# Fitting a minibinder to a MazF-like toxin

A phenylalanine sits in a loop of the target, just past a proline-aspartate-proline stretch, with a lysine close by on either side. The target is a PemK-like, MazF-like toxin of a type II toxin-antitoxin system from Bacillota.

Target sequence: MKPEPNYIYTIKDKFFVEYPDPSLKFNKGGGRPHYYAFEDKENDQILWMIPMSTKIEKFEAILKNREEQKKPKDIAHVCTVGNRKSAFVIQDMFPVTKDYILDNYRIKGEPLKLLEKKDIQAINGKAERIHSLIKKGKRFAKHQVDTQGIENSLNEKLKKDQIRKLKFAQKQNMDR

Starting binder, a helical minibinder of 65 residues: DEEDEQVRRFERFLRRFKEFLEDDDDDDDAEDLLEFLMRMFRFVYENGNRRLRRAFERFIRQVFQ

Predicted structure:
């Protein structure tokens, strides 16, 4: 499948098994929704995902506390998607490759997509700022996903796959 | 070698999880933590080798002693 930004996806259990992290929650029931924010600028096979949560009061309290402390509120965004309120937990964004995406997250059989331009712009702006902090190795939350470790491993897997594909293509040319 | 890397990632995760538990005094995520532990137990039981099982058992003793 070809993932498209602003759609919501479920992630294969194998991702969370291979990259266990206290800041990343395992799937429940039919799988947890994850918002596909953007491709990585340096590697278009790396997709940045933002987990979604129904714990609205928790994240509203966190955002209120940050506002009171004059701290940036980039770590989360609360809005309605598919007539349900959801928290986009931007602080926990993480990279995947498309082979870890299980399926579209669906409501009544329809793929869920974020449609409100104001919310898309808010989430993408916050995600780009958090992504910039991630790339700089800056701390922005008490507990952060080990995104550097995950990204390094994904990049090494992609390099190994590319080498294997080149060797296979060379063998096919020789056997002609 | 892939098994060795899996064990190292798992041990790093357990260390970070223990730190997460120790630093998080006022968290209403008890259900998420329990589910997380149950999923990790299932992972170790179904997919783990003896080294992963021993690592998880040491972790459980440290947390619930």
């Amino acid at each position: 499948m070809k993932p498209e930004p602003n759609y919501i996806y479920t992630i294969k259990d194998k991702f969370f098994v291979e990259y266990p992290d206290p800041s990343l929650k395992f799937n429940k029931g039919g799988g947890r929704p994850h918002y596909y924010a953007f491709e990585d600028k340096e590697n278009d096979q790396i997709l940045w995902m933002i987990p979604m949560s129904t714990k609205i009061e928790k994240f509203e309290a966190i955002l209120k506390n940050r506002e009171e402390q004059k701290k940036p509120k980039d770590i989360a965004h609360v809005c309605t998607v598919g007539n349900r309120k959801s928290a986009f937990v931007i602080q926990d964004m993480f990279p995947v490759t498309k082979d870890y995406i299980l399926d579209n997250y669906r409501i009544k059989g329809e793929p869920l997509k974020l449609l409100e331009k104001k919310d898309i712009q808010a989430i993408n702006g916050k995600a780009e700022r958090i992504h910039s902090l991630i790339k700089k190795g800056k701390r922005f939350a008490k507990h952060q996903v080990d995104t550097q470790g995950i990204e390094n491993s994904l990049n090494e897997k992609l390099k190994k796959d590319q080498i294997r594909k080149l060797k296979f293509a060379q063998k096919q040319n020789m056997d002609r | 070698d892939e098994e060795d890397e899996q064990v190292r990632r798992f041990e790093r995760f357990l260390r970070r999880f223990k730190e997460f538990l120790e630093d998080d005094d006022d968290d209403d995520d008890a259900e998420d933590l329990l589910e997380f532990l149950m999923r990790m137990f299932r992972f170790v039981y179904e997919n783990g080798n003896r080294r992963l099982r021993r690592a998880f058992e040491r972790f459980i003793r440290q947390v619930f002693q």

Every structure and every effect on binding here is computed by a prediction model, and none is measured. Each mutant carries mutations in the binder and is compared with the running best. At first that is the starting design, which the model cannot place on the target with confidence.

## Around the binder's second helix

A colleague thinks that D to K at position 32, with F to H at position 36, weakens predicted binding. Is that so?

Prediction: Yes, the mutant binds more poorly. In helix 2, one charge is reversed and a hydrophobic ring becomes polar. Neither design has a dependable pose, so contacts cannot explain the loss.

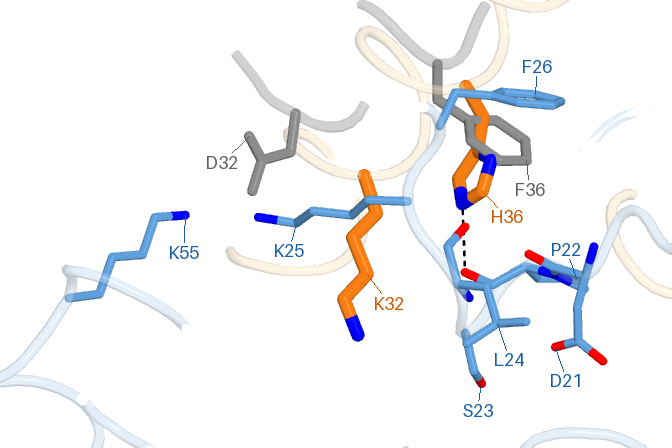
Binder D to K at position 32 and F to H at position 36 near target P22, F26 and K55, with old side chains gray, new ones orange and target residues blue. Here and below, any dashes link polar atoms that lie close in one sampled model; a bond that most other predictions lack is treated as absent in the text.

Does D to E at position 32, with M to A at position 40, hurt or help predicted binding?

Prediction: It hurts. The acid grows longer and a hydrophobic side chain shrinks, but the pose stays uncertain and the cause is unknown.

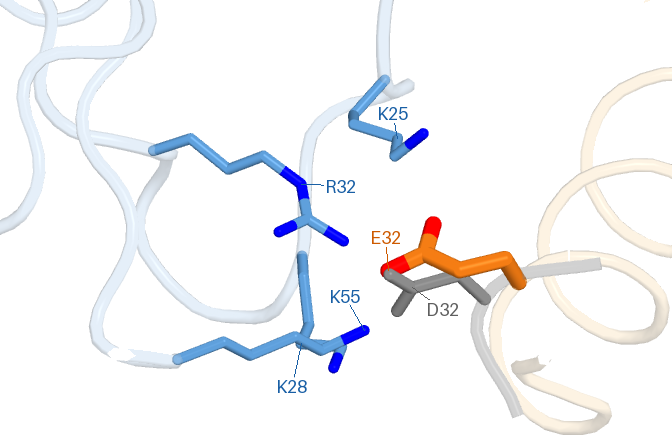
Binder D to E at position 32 near target K25, K28 and K55.

With E to R at position 35 and M to F at position 40, does predicted binding drop?

Prediction: Yes, it drops. This charge reversal and added ring on helix 2 again give no reliable placement to interpret.

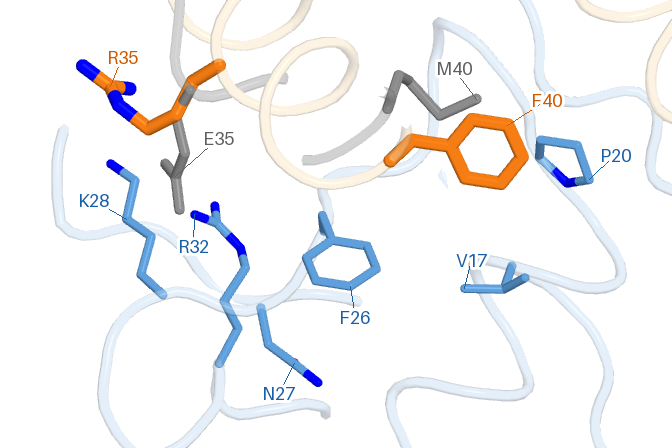
Binder E to R at position 35 and M to F at position 40 near target V17, F26 and K28.

Is it true that F to W at position 20, with M to Q at position 40, gives poorer predicted binding?

Prediction: No, binding is comparable. A larger ring on helix 1 and a polar group on helix 2 leave the pose unresolved. The starting design remains the running best.

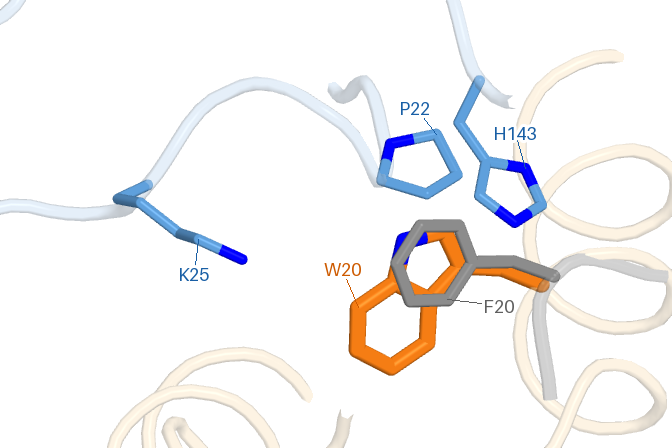
Binder F to W at position 20 near target P22, K25 and H143.

Does R to F at position 39, with F to W at position 43, hurt or help predicted binding?

Prediction: It helps, and both mutations are carried forward. The binder now settles into a defined pose. Its F39 lies against target D13, V17 and F26, while W43, one turn along helix 2, also rests on target V17. Aromatic rings probably cover this largely hydrophobic patch better than a charged arginine can, though neither mutation is tested alone.

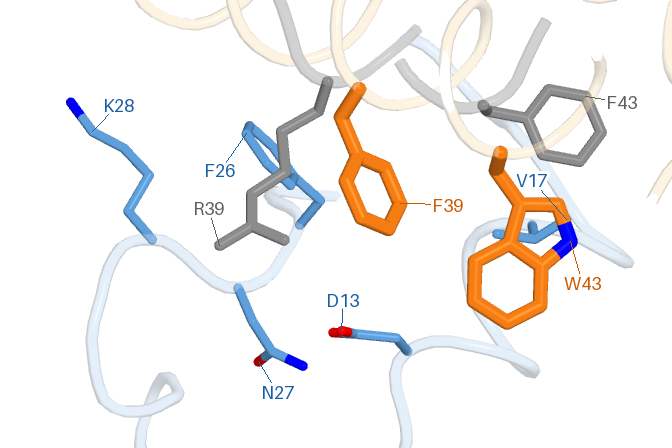
Binder R to F at position 39 and F to W at position 43 near target D13, V17 and F26.

## The first helix and the target's proline loop

With E to D at position 2, does predicted binding drop?

Prediction: No, it holds steady. Near the tip of helix 1, binder E2 only grazes target K160, whereas D2 forms a salt bridge with it. Such a peripheral charge pair may be worth little in water, and the mutation is not kept.

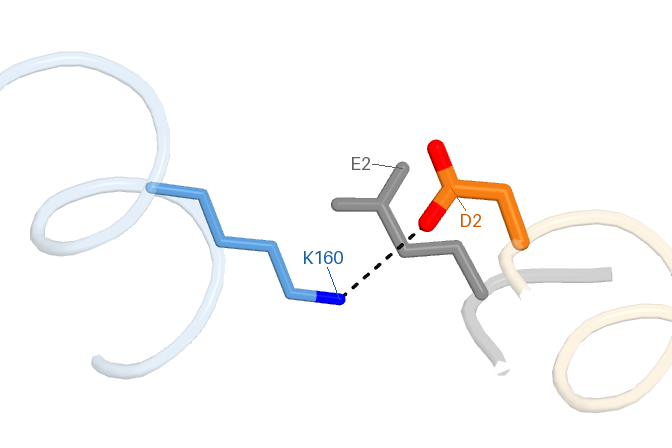
Binder E to D at position 2 beside target K160.

Does F to L at position 10, with F to M at position 36, weaken predicted binding, as a colleague suspects?

Prediction: Yes, it does. Binder F10 brushes target P20, and L10 loses that touch. Binder F36 sits against target P20 and F26, but M36 meets P22 instead. Binder M40 also leaves target V17, and new contacts with target K55 and K142 do not make up the difference. A flat ring may suit this loop better than a flexible chain, but either mutation could be responsible.

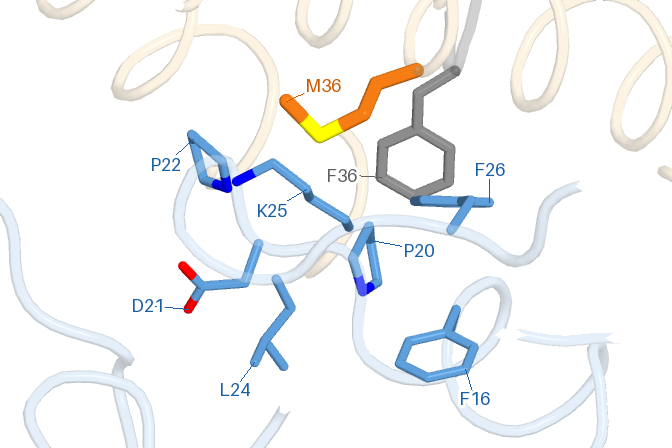
Binder F to M at position 36 near target P20, P22 and F26.

Does D to S at position 23, with L to E at position 33, hurt or help predicted binding?

Prediction: It hurts. Binder S23 keeps the hydrogen bond to target H143 but lacks the aspartate's salt bridge with target K142. Binder L33 rests on target P22, while E33 finds no lasting partner. Binder F36 and M40 also slip off target P20 and V17. The lost charge pair and lost hydrophobic packing plausibly outweigh new salt bridges to target K25 and K55.

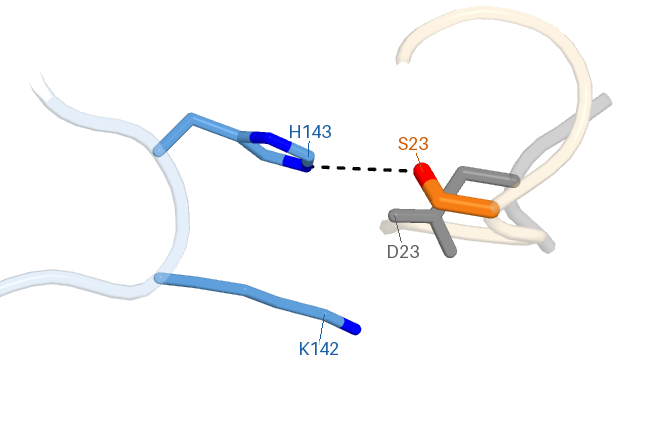
Binder D to S at position 23 beside target K142 and H143.

With F to Y at position 36, does predicted binding drop?

Prediction: No, it climbs, and Y36 joins the running best. The phenylalanine contacts target P20 and F26. The tyrosine nestles against target F16, P22 and F26 and hydrogen-bonds to the backbone of target F16 and D21. This lone mutation adds only a hydroxyl, which probably anchors the ring by satisfying backbone groups within an otherwise hydrophobic contact.

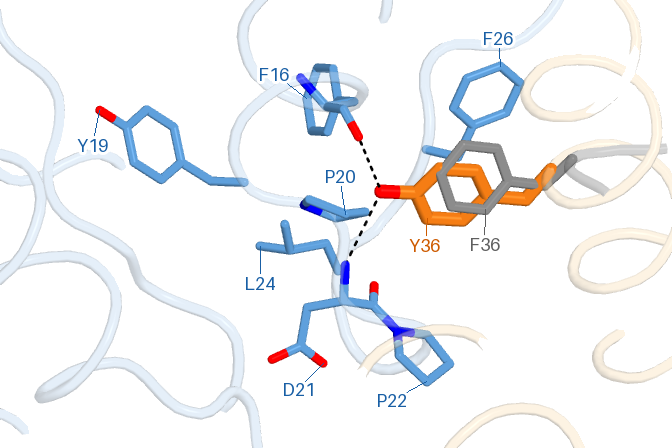
Binder F to Y at position 36 among target F16, D21, P22 and F26.

## The second helix and the surface around target F26

Is it true that D to F at position 28, with E to V at position 35, gives poorer predicted binding?

Prediction: Yes, far poorer. In the running best, binder D28 lies against target K55 and binder E35 forms a salt bridge with target K28. With both acids replaced, the model can no longer place the binder confidently. Hydrophobic side chains may be a poor match for this lysine-rich edge.

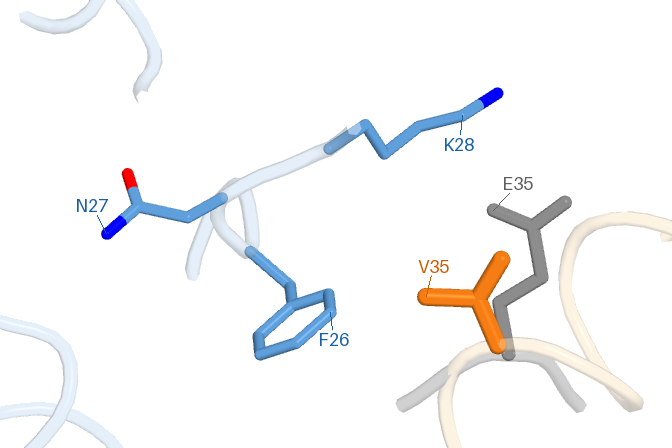
Binder E to V at position 35, laid onto the earlier design's pose, near target F26, N27 and K28.

Does E to A at position 35 hurt or help predicted binding?

Prediction: Neither, and E35 stays. Alanine gives up the salt bridge but still touches target K28, so that charge pair appears dispensable. The previous mutant's large loss therefore more likely comes from the change at binder position 28, or from valine itself, which fits helices less well than alanine.

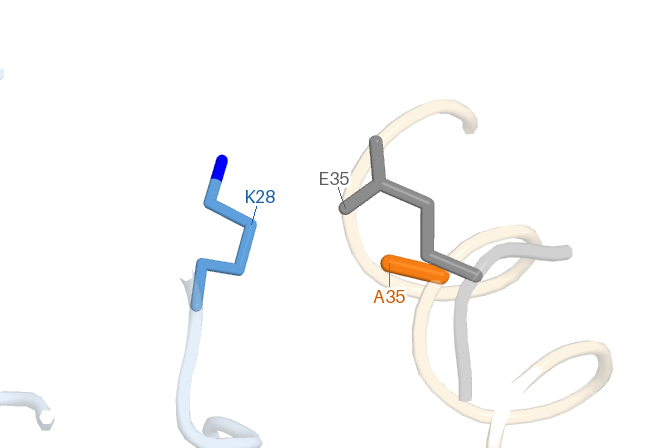
Binder E to A at position 35 beside target K28.

With R to Y at position 12 and Y to N at position 36, does predicted binding drop?

Prediction: Yes, it drops steeply. Binder Y12 packs against target D146, which R12 only skims. Binder N36 hydrogen-bonds to the backbone of target L24 and F26 and touches K25 and F26, abandoning the tyrosine's contacts with target F16, D21 and P22. Binder F39 also comes away from target D13 and V17. Asparagine seems too small to stand in for the ring, although position 12 may share the blame.

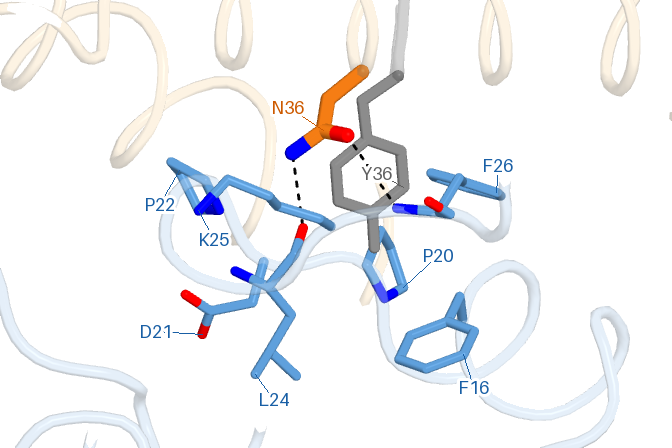
Binder Y to N at position 36 near target F16, D21, L24 and F26.

A colleague expects F to G at position 20, with Y to F at position 36, to weaken predicted binding. Does it?

Prediction: Yes, severely, and no trustworthy pose remains. Glycine removes the ring that lies against target P22, S23 and H143, and it may loosen helix 1. Phenylalanine at binder position 36 removes the hydroxyl already predicted to help. Both probably contribute.

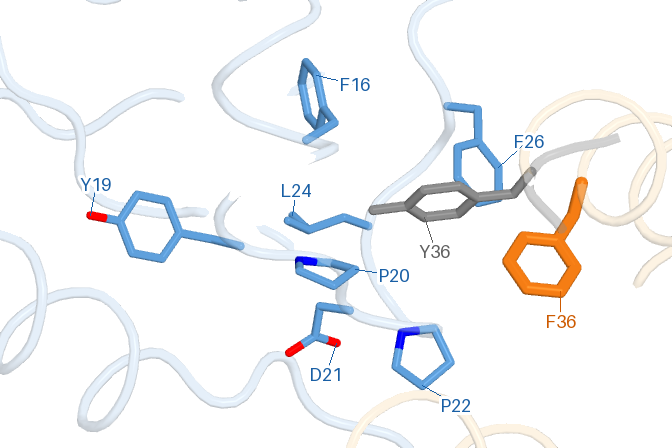
Binder Y to F at position 36 near target F16, D21, P22 and F26.

## The first helix and its surroundings

Does D to S at position 1, with F to K at position 20, hurt or help predicted binding?

Prediction: It helps, and both are kept. Binder position 1 has no stable target contact either way. Binder K20 preserves the phenylalanine's packing on target P22 and H143, though not on S23. Nearby, binder F17 takes over from L33 on target P22, and binder D26 reaches target H143. Lysine's long carbon chain may supply enough packing while its charged tip tolerates water, but the pairing prevents assigning credit.

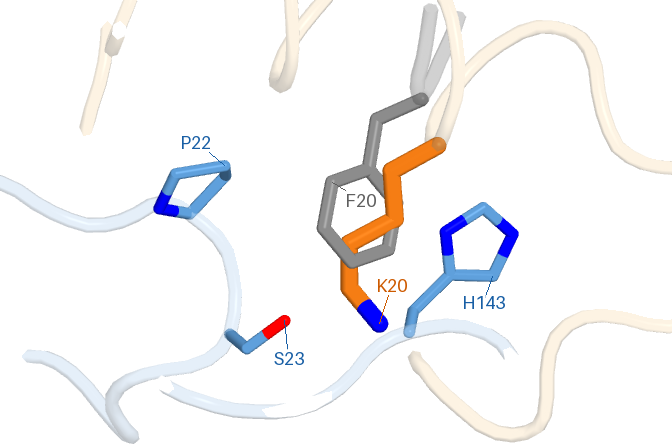
Binder F to K at position 20 near target P22, S23 and H143.

With F to H at position 10 and E to R at position 19, does predicted binding drop?

Prediction: No, it climbs, and both enter the running best. Binder F10 has no steady partner in the preceding design, whereas H10 lies on target P20 and hydrogen-bonds to the backbone of target V17. Binder position 19 only grazes target H143 before and after. Binder Q6 gains a hydrogen bond to the backbone of target E18. Histidine, a ring able to hydrogen-bond, is the likelier contributor, though it is not tested alone.

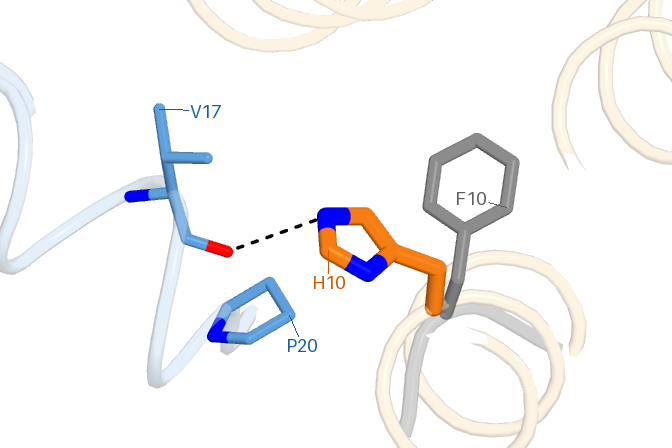
Binder F to H at position 10 beside target V17 and P20.

Is it true that D to T at position 24, with F to V at position 59, gives poorer predicted binding?

Prediction: No, the mutant binds more strongly, and both are kept. Neither position, in a loop and in helix 3 respectively, holds a target contact before or after. Elsewhere, binder E35 gains contacts with target F26 and K28 and binder Y36 with target P22, while some other packing is lost. The effect may be indirect, as the contacts do not clearly explain it.

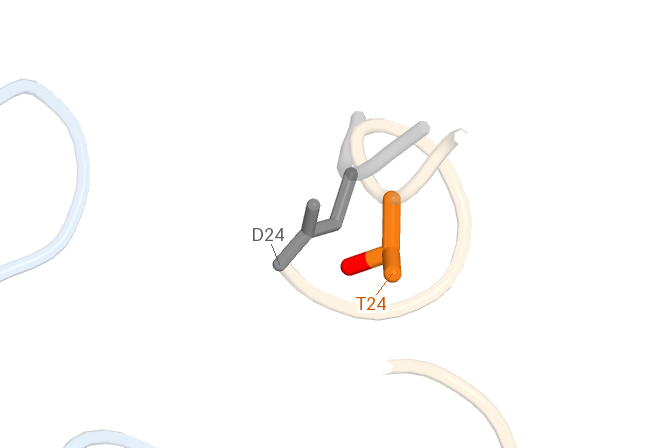
Binder D to T at position 24, with no target residue close enough to draw.

## What the target wants from a binder

That last mutant is the best overall, with a confidently modelled interface and far better predicted binding than the start.

Final binder: SEEDEQVRRHERFLRRFKRKLEDTDDDDDAEDLLEYLMFMFRWVYENGNRRLRRAFERVIRQVFQ

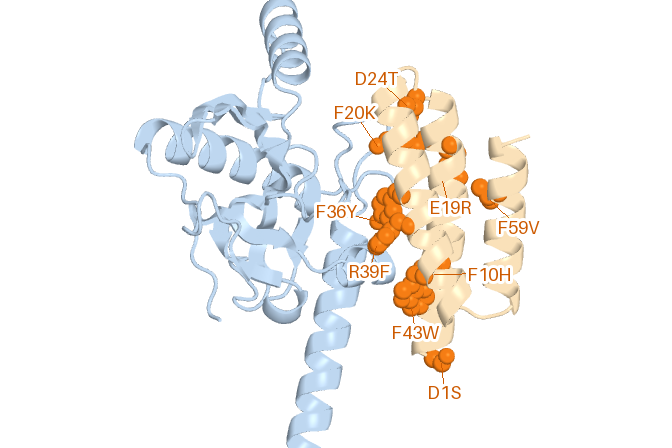
The whole final complex, with the target pale blue, the binder pale orange and side chains that differ from the start as orange spheres.

The predictions favor a hydrophobic face on helix 2, with binder L33, Y36, F39, M40 and W43 covering target F16, V17, P20, P22 and F26. Tyrosine at position 36 has the clearest support, combining ring packing with backbone hydrogen bonds. The aromatics at 39 and 43 are supported as a pair.

On helix 1, they favor side chains that can both pack and hydrogen-bond. Binder Q6, R9, H10 and K20 bond to the target's backbone between V17 and P22, while binder F13 lies across the proline stretch.

Complementary charges line the modelled rim. Binder R12 and R16 pair with target D146 and D21, binder D23 with target K142, and binder D29 and D32 with target K28, K55 and K58 between them. Salt bridges from binder positions 2 and 35 appear optional.

The predictions argue against giving up the tyrosine at binder position 36. More tentatively, since these mutations come in pairs, they disfavor glycine at 20, an acid at 33, loss of the acid at 23 and a bulky hydrophobic residue at 28.